The target is an Acinetobacter protein containing a PglD N-terminal domain. Its binding site consists mostly of loops and mixes nonpolar, polar and charged side chains.

Target sequence: MLNKPSLLILGAGGYGLAVAEAAELSGQWQEIMFADDRWPATQHVAEYNIVTNIANLNQLQNTQLQAIVAVGNNTLRQQWQQTLRALGIELTSVIHPKTVVSPTADIGLGVSVMAGCVISYKTVINDGVILNIGTLLDHDVVIEEFAHLSVGVKVAGGQTIAAHSFLEVGTCILH

Starting binder, an 80-residue minibinder: MKEFTADIEGTRFTIYFYDDDTVDYRKYVPEVRREDRERRLSGRRLNENLIRFSMWHRARQVFFEYDKKENKLEYEIAEN

Modelled complex:
Amino acid sequence: MLNKPSLLILGAGGYGLAVAEAAELSGQWQEIMFADDRWPATQHVAEYNIVTNIANLNQLQNTQLQAIVAVGNNTLRQQWQQTLRALGIELTSVIHPKTVVSPTADIGLGVSVMAGCVISYKTVINDGVILNIGTLLDHDVVIEEFAHLSVGVKVAGGQTIAAHSFLEVGTCILH
Amino acid sequence: MKEFTADIEGTRFTIYFYDDDTVDYRKYVPEVRREDRERRLSGRRLNENLIRFSMWHRARQVFFEYDKKENKLEYEIAEN
């Protein structure tokens, strides 16, 4: 039996806390902690520790650590994810347990999928994508890297969402 | 390159280990070309012989451990 890793969430804002809740509810990590640029002046957010800032990620020495970037800005999320890769820190995704994910769907790394999302038949979610609460993806959808789909976005079957797109709350992408 | 096949909750995966310790996987989906489903995993080396990595299938994480000395792959599906 493998021991559960710890989770480091980069970004201790509102989205970061939402990702932490999804991670808690999934039960897949033994400890959840944050990296945030307010550290060391701020060392806590809600019940979680902020243990470092982004510039000092290289000082972490935990071999049982997975990480995810939880900031809404697509370019910044990509940059921080690249920093994690360069440092050899294992990237993960975080998927809320109250989601429906097709066994034929494919989900990359650094992806956050919030409550109420549906990811349907043969849909592909590339790295660093954010699928916020209640996002509905029909069959054969492709979400390219670092796109951000906000609350209640709906995407018709066979559509592709370009890399680094930001789709606002309630956006509907038609055939 | 070393290659392993695993059946995880009824879905076949092929995992590829390369000499530089990089790891790729492919999920078999009928009518989908293999290259459209290959993904590079982000792994960590625990020691000279052990590599751990994970992937997501459905809404669950699958944890892997590869022993290079024994050429043996084990996995465990995360519990909810």

All structures and outcomes here are computed predictions, untested by experiment. Each mutant is made from the best design so far, called the reference, and compared with it. Changes are always in the binder, and target residues are marked as such.

Problem: Trp56, on a strand, lies against target Gln28, Trp29, Ser93 and Ile95 and hydrogen-bonds to target Thr92 and Ser93. What does Trp56→Glu do?

Solution: Predicted binding is greatly reduced, and the binder cannot be placed reliably. A charged carboxylate probably cannot replace a large ring on this partly nonpolar surface.

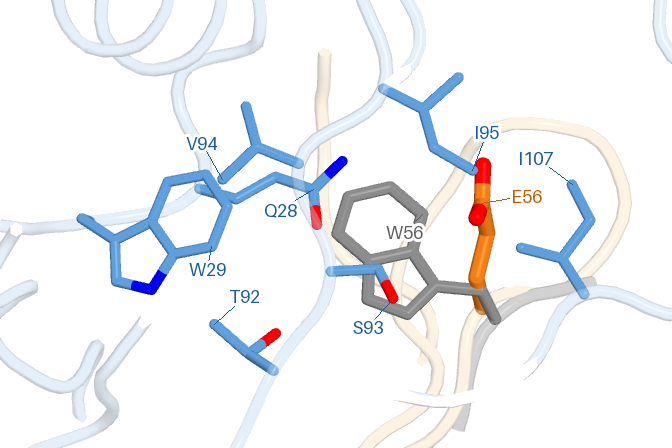
Trp56→Glu laid onto the reference pose near target Trp29, Ser93 and Ile95, with the old side chain gray, the new one orange and target residues blue. The close-ups each come from a single predicted structure, whose polar contacts are dashed; the description keeps to bonds found in a majority of the models.

Problem: Leu46 grazes target Thr63, while Glu76 contacts target Met1 and hydrogen-bonds to the backbone of target Leu2. How does Leu46→Val/Glu76→Arg fare on these strands?

Solution: A weaker binder is expected. Val46 has no stable partner, and Arg76 only brushes target Met1 and Asn3. The lost hydrogen bond may contribute.

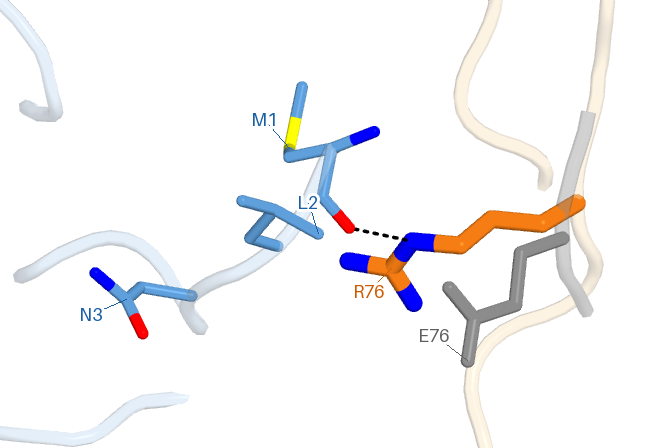
Glu76→Arg beside target Met1, Leu2 and Asn3.

Problem: Loop residue Arg58 rests on target Pro103. What follows from Arg58→Gly?

Solution: Predicted binding is improved, and this becomes the reference. Gly58 lightly touches target Ile95, Val101, Ser102 and Ile107, while binder Arg37 gains a salt bridge to target Glu144. A small, flexible residue may let the loop settle closer.

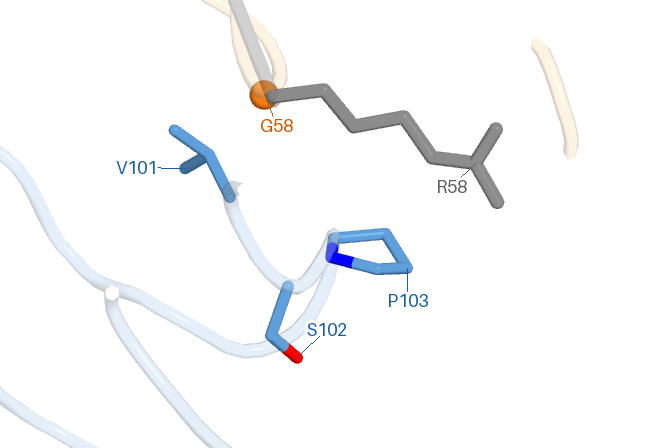
Arg58→Gly near target Val101, Ser102 and Pro103.

Problem: Loop residue Glu31 skims target Tyr121, and strand residue Phe53 skims target Glu90. What about Glu31→Asn/Phe53→Ile?

Solution: Predicted binding is sharply reduced, with no dependable pose. Such light contacts do not explain the loss.

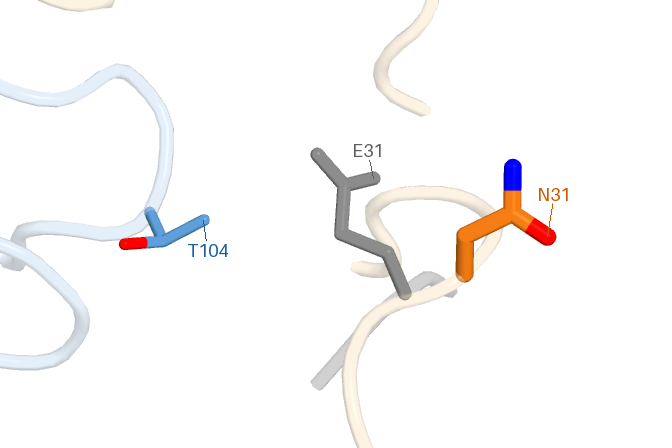
Glu31→Asn with target Thr104.

Problem: Val32, in a loop, meets target Thr104, Tyr121 and Lys122; Glu65, on a strand, meets target Leu2. What does Val32→Tyr/Glu65→Tyr do?

Solution: This is expected to be a much weaker binder. Tyr65 still reaches target Leu2, but Tyr32 makes no lasting contact, and binder Arg37 loses its salt bridge. Either change could be responsible.

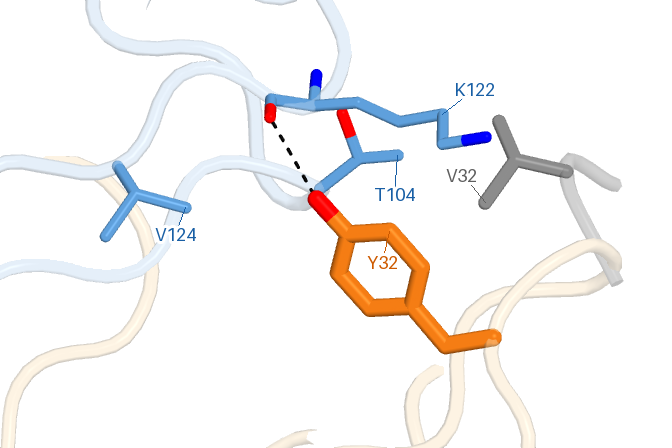
Val32→Tyr near target Thr104, Lys122 and Val124, with the reference laid onto the new pose.

Problem: Strand residue Arg44 lies across target Pro5, Gln64, Leu65 and Gln66 and forms a salt bridge with target Glu90. The backbone of binder Arg45 hydrogen-bonds to target Gln64. How does Arg44→Leu/Arg45→Lys fare?

Solution: Predicted binding is greatly reduced. Leu44 contacts only target Thr63 and Gln64, and Lys45 grazes target Thr63. Losing arginine's reach and charge at 44 is a plausible cause, though it is not isolated.

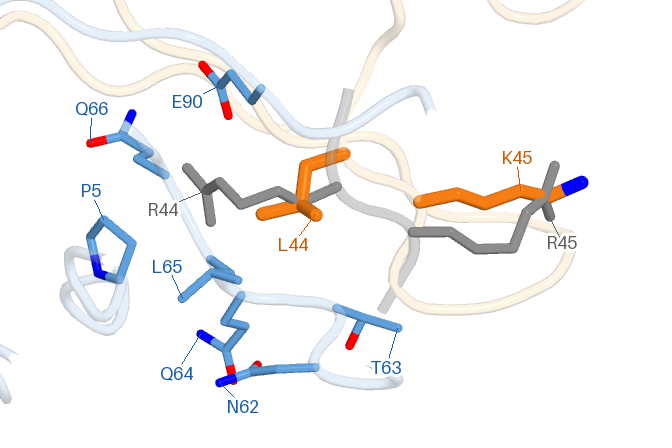
Arg44→Leu/Arg45→Lys near target Pro5, Gln64 and Glu90.

Problem: Gln61 hydrogen-bonds to target Gln28 and Gln66, and Phe63, on the same strand, touches target Pro5. What follows from Gln61→Leu/Phe63→Trp?

Solution: A stronger binder is expected, and both changes are kept. Leu61 lies against target Gln28 and Trp29. Trp63 covers target Pro5, Gln28 and Gln66 and hydrogen-bonds to that Gln28. Broader packing and the indole NH may together outweigh the lost polar contacts.

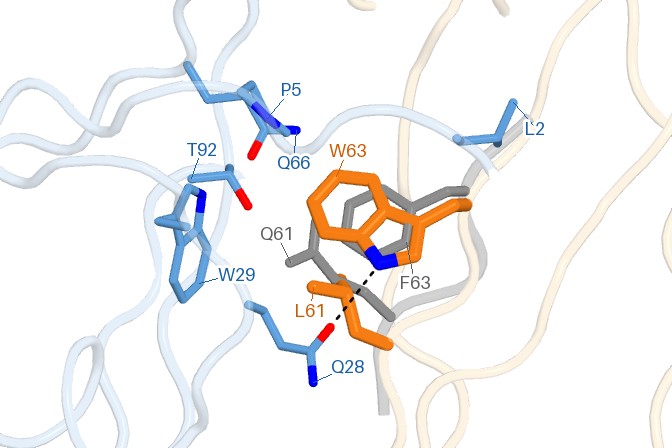
Gln61→Leu/Phe63→Trp among target Pro5, Gln28, Trp29 and Gln66.

Problem: Neither strand residue Arg34 nor loop residue Asp36 touches the target consistently. What does Arg34→Val/Asp36→His do?

Solution: Predicted binding is improved, giving a new reference. Val34 leans on target Lys122, while His36 contacts target Asp106 and hydrogen-bonds to the backbone of target Thr104. Each change may also relieve repulsion between like charges.

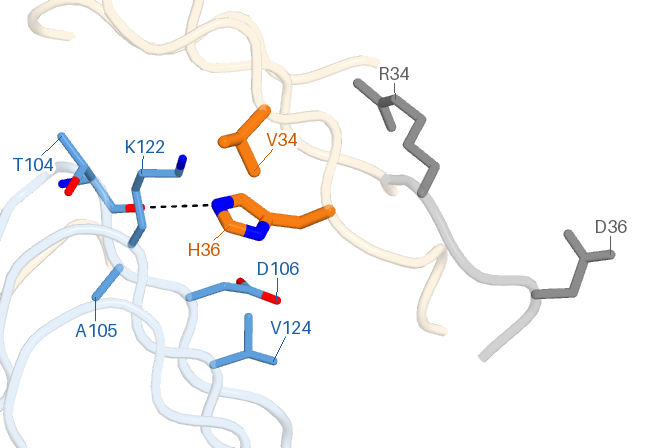
Arg34→Val/Asp36→His near target Thr104, Asp106 and Lys122, with the earlier binder laid onto the new pose.

Problem: On separate strands, Tyr25 brushes target Ile107 and Leu109, and Gly43 brushes target Gly88. What about Tyr25→Arg/Gly43→Val?

Solution: Predicted binding is much reduced. The binder shifts, Arg25 finds no regular partner, and Val43 grazes target Glu90. Charge near nonpolar residues or added bulk at 43 could be the cause.

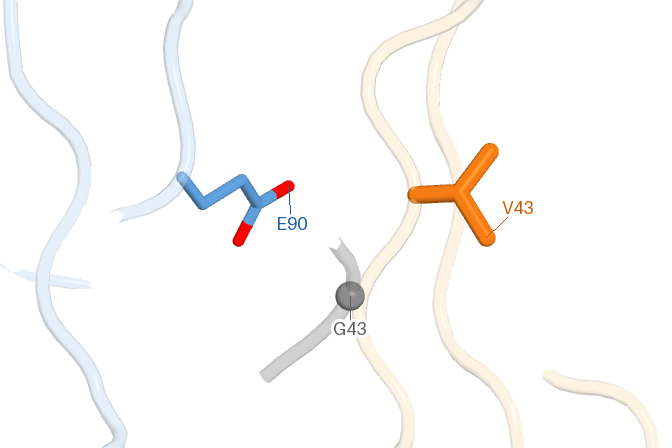
Gly43→Val beside target Glu90.

Problem: Trp56 now rests on target Ser93 and Ile95, hydrogen-bonding to the serine's backbone, and loop residue Ala59 meets target Val101. How does Trp56→Ala/Ala59→Thr fare?

Solution: A far weaker binder is expected. Ala56 contacts target Ile107 instead, and Thr59 contacts target Ile95. The missing ring is a suspect, but this pair cannot settle the matter.

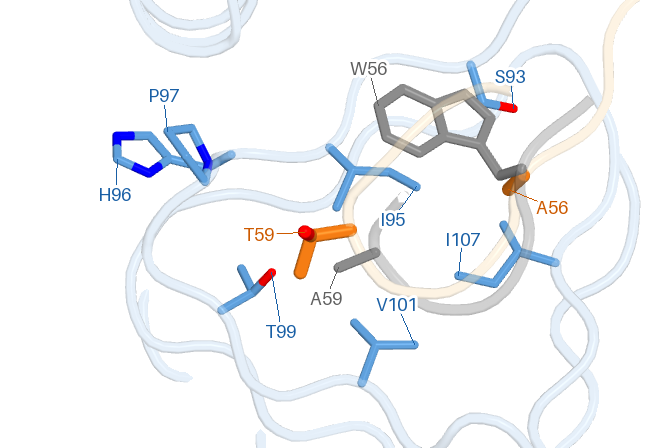
Trp56→Ala/Ala59→Thr near target Ser93, Ile95, Val101 and Ile107.

Problem: Strand residue Thr11 just reaches target Pro103. What does Thr11→Ile do?

Solution: Predicted binding is reduced. Ile11 makes the same faint contact, so the interface offers no explanation.

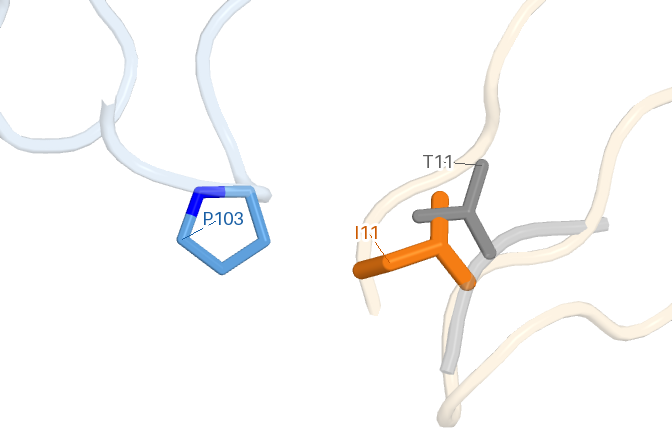
Thr11→Ile beside target Pro103.

Problem: Given the contacts of Trp56 with target Ser93 and Ile95, what does Trp56→Ala do alone?

Solution: Predicted binding is greatly reduced. Ala56 again touches only target Ile107. This isolates the loss of tryptophan, whose broad surface and hydrogen bond a methyl group presumably cannot replace.

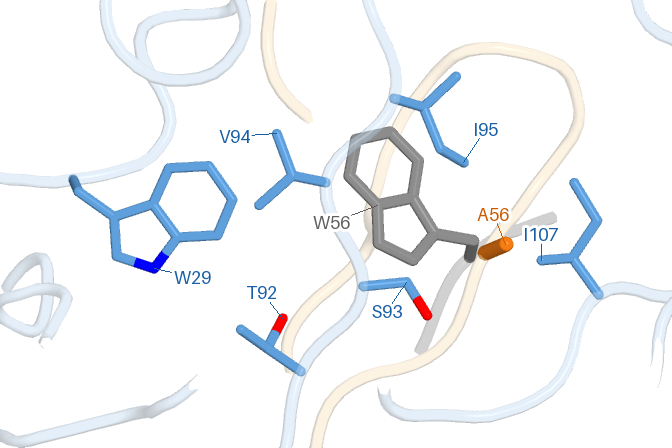
Trp56→Ala among target Ser93, Ile95 and Ile107.

Problem: Thr11 skims target Pro103, and Val32 sits against target Thr104, Tyr121 and Lys122. What follows from Thr11→Ile/Val32→Tyr?

Solution: Predicted binding is essentially unchanged, so the reference stays. Tyr32 contacts target Thr104 and Tyr121. Since Ile11 alone is unfavorable, tyrosine may compensate here, and its earlier poor showing may reflect the accompanying Tyr65 or the older reference.

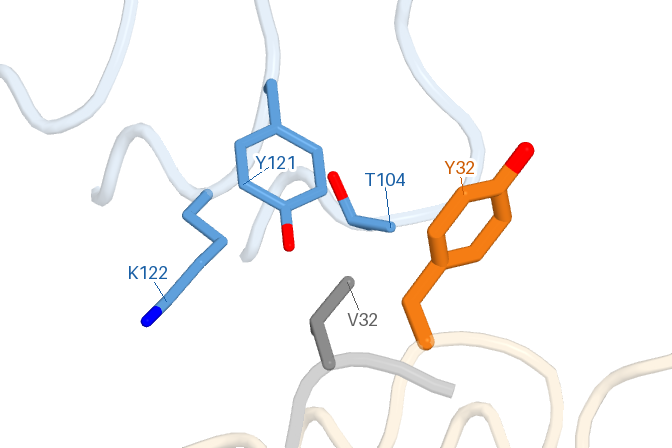
Val32→Tyr near target Thr104, Tyr121 and Lys122.

Problem: Strand residue Arg52 lightly touches target Met1, Leu2, Asn3 and Glu90. What about Arg52→Leu?

Solution: This mutant is expected to be a weaker binder. Leu52 grazes target Leu2, Gln64 and Glu90, and binder Val32 and Val34 lose contacts. A positive charge near that glutamate may help even without a salt bridge.

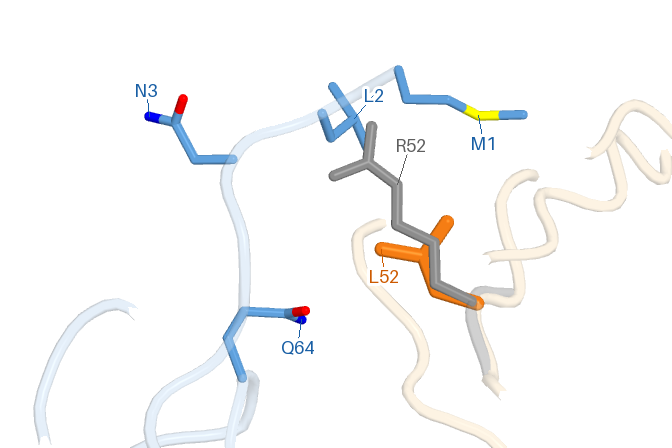
Arg52→Leu near target Met1, Leu2, Asn3 and Gln64.

Problem: From its strand, Arg39 forms salt bridges with target Asp106 and Asp127, hydrogen-bonds to target Asn126 and lies on target Gly108. How does Arg39→Asn fare?

Solution: Predicted binding is sharply reduced. Asn39 merely brushes target Gly108, Leu109 and Asp127. Short and neutral, it probably cannot link the two aspartates.

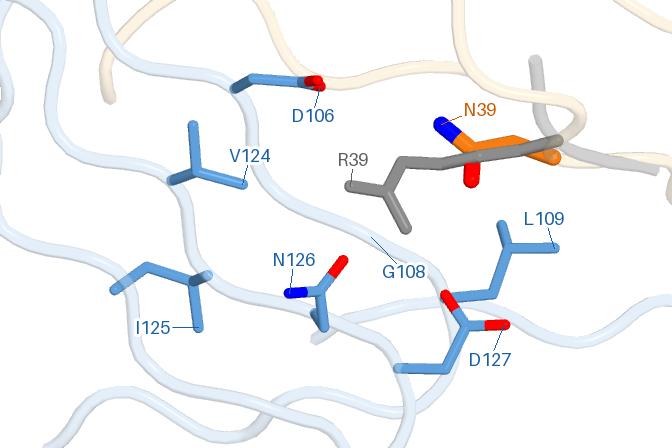
Arg39→Asn among target Asp106, Asn126 and Asp127.

Problem: Tyr25 grazes target Ile107 and Leu109, and Ala59 rests on target Val101. What does Tyr25→Arg/Ala59→Thr do?

Solution: A much weaker binder is expected. Arg25 skims target Ile107, Thr59 keeps the valine contact, and binder Trp63 loses its hydrogen bond. Neither change is tested alone, so the cause remains open.

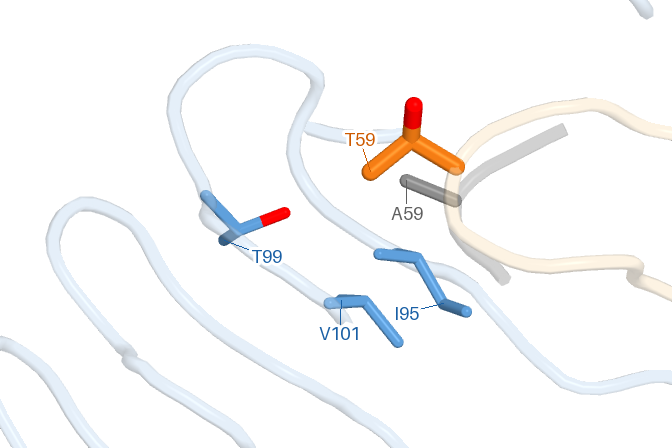
Ala59→Thr near target Ile95, Thr99 and Val101.

Problem: Gly58 lightly touches target Ile95, Val101, Ser102, Pro103 and Ile107. What follows from Gly58→Arg?

Solution: Predicted binding is greatly reduced, and no reliable pose emerges. The starting binder accommodates arginine here, but both comparisons favor glycine, perhaps because space is tight.

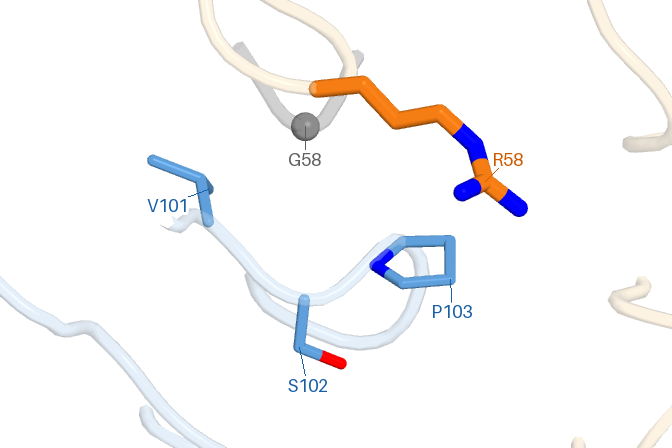
Gly58→Arg beside target Val101, Ser102 and Pro103.

Problem: Strand residue Phe64 makes only glancing contact with target Met1. What about Phe64→Tyr?

Solution: Predicted binding is much reduced. Tyr64 has no stable target partner, and binder Val34 and His36 lose contacts. The hydroxyl may act indirectly through the binder's fold, since local contacts do not explain the result.

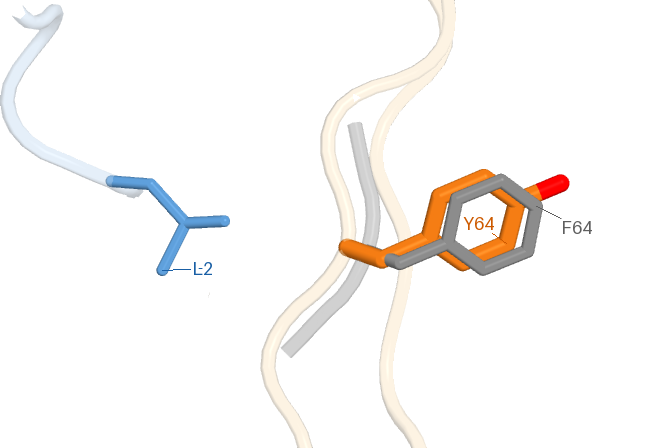
Phe64→Tyr with target Leu2.

The best design carries Arg34→Val/Asp36→His/Arg58→Gly/Gln61→Leu/Phe63→Trp and is expected to be a far stronger binder than the start.

Final sequence: MKEFTADIEGTRFTIYFYDDDTVDYRKYVPEVRVEHRERRLSGRRLNENLIRFSMWHGARLVWFEYDKKENKLEYEIAEN

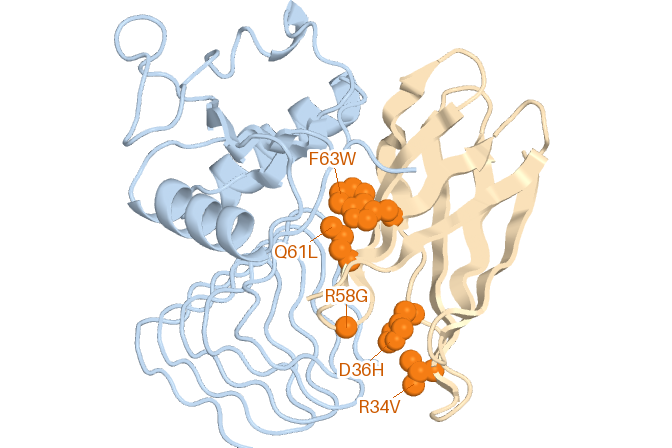
The final complex, with the target pale blue, the binder pale orange and the changed side chains as orange spheres.

The predictions favor a binder that combines aromatic packing with long, positive side chains facing the target's acidic residues. The clearest evidence supports binder Trp56 against target Ser93 and Ile95, binder Arg39 between target Asp106 and Asp127, and glycine at binder loop position 58. Arginines at binder positions 44 and 52, near target Glu90, also appear useful, although 44 is tested only in a pair.

Two binder pairs improve predicted binding, with the credit shared within each: Leu61 and Trp63 around target Gln28, and Val34 and His36 beside target Lys122 and Asp106. The predictions argue against a small or acidic residue at binder position 56, a short neutral one at 39, and arginine at 58. They also favor keeping binder Thr11, Phe64 and, less certainly, Tyr25, so a residue that hardly meets the target is not necessarily free to change.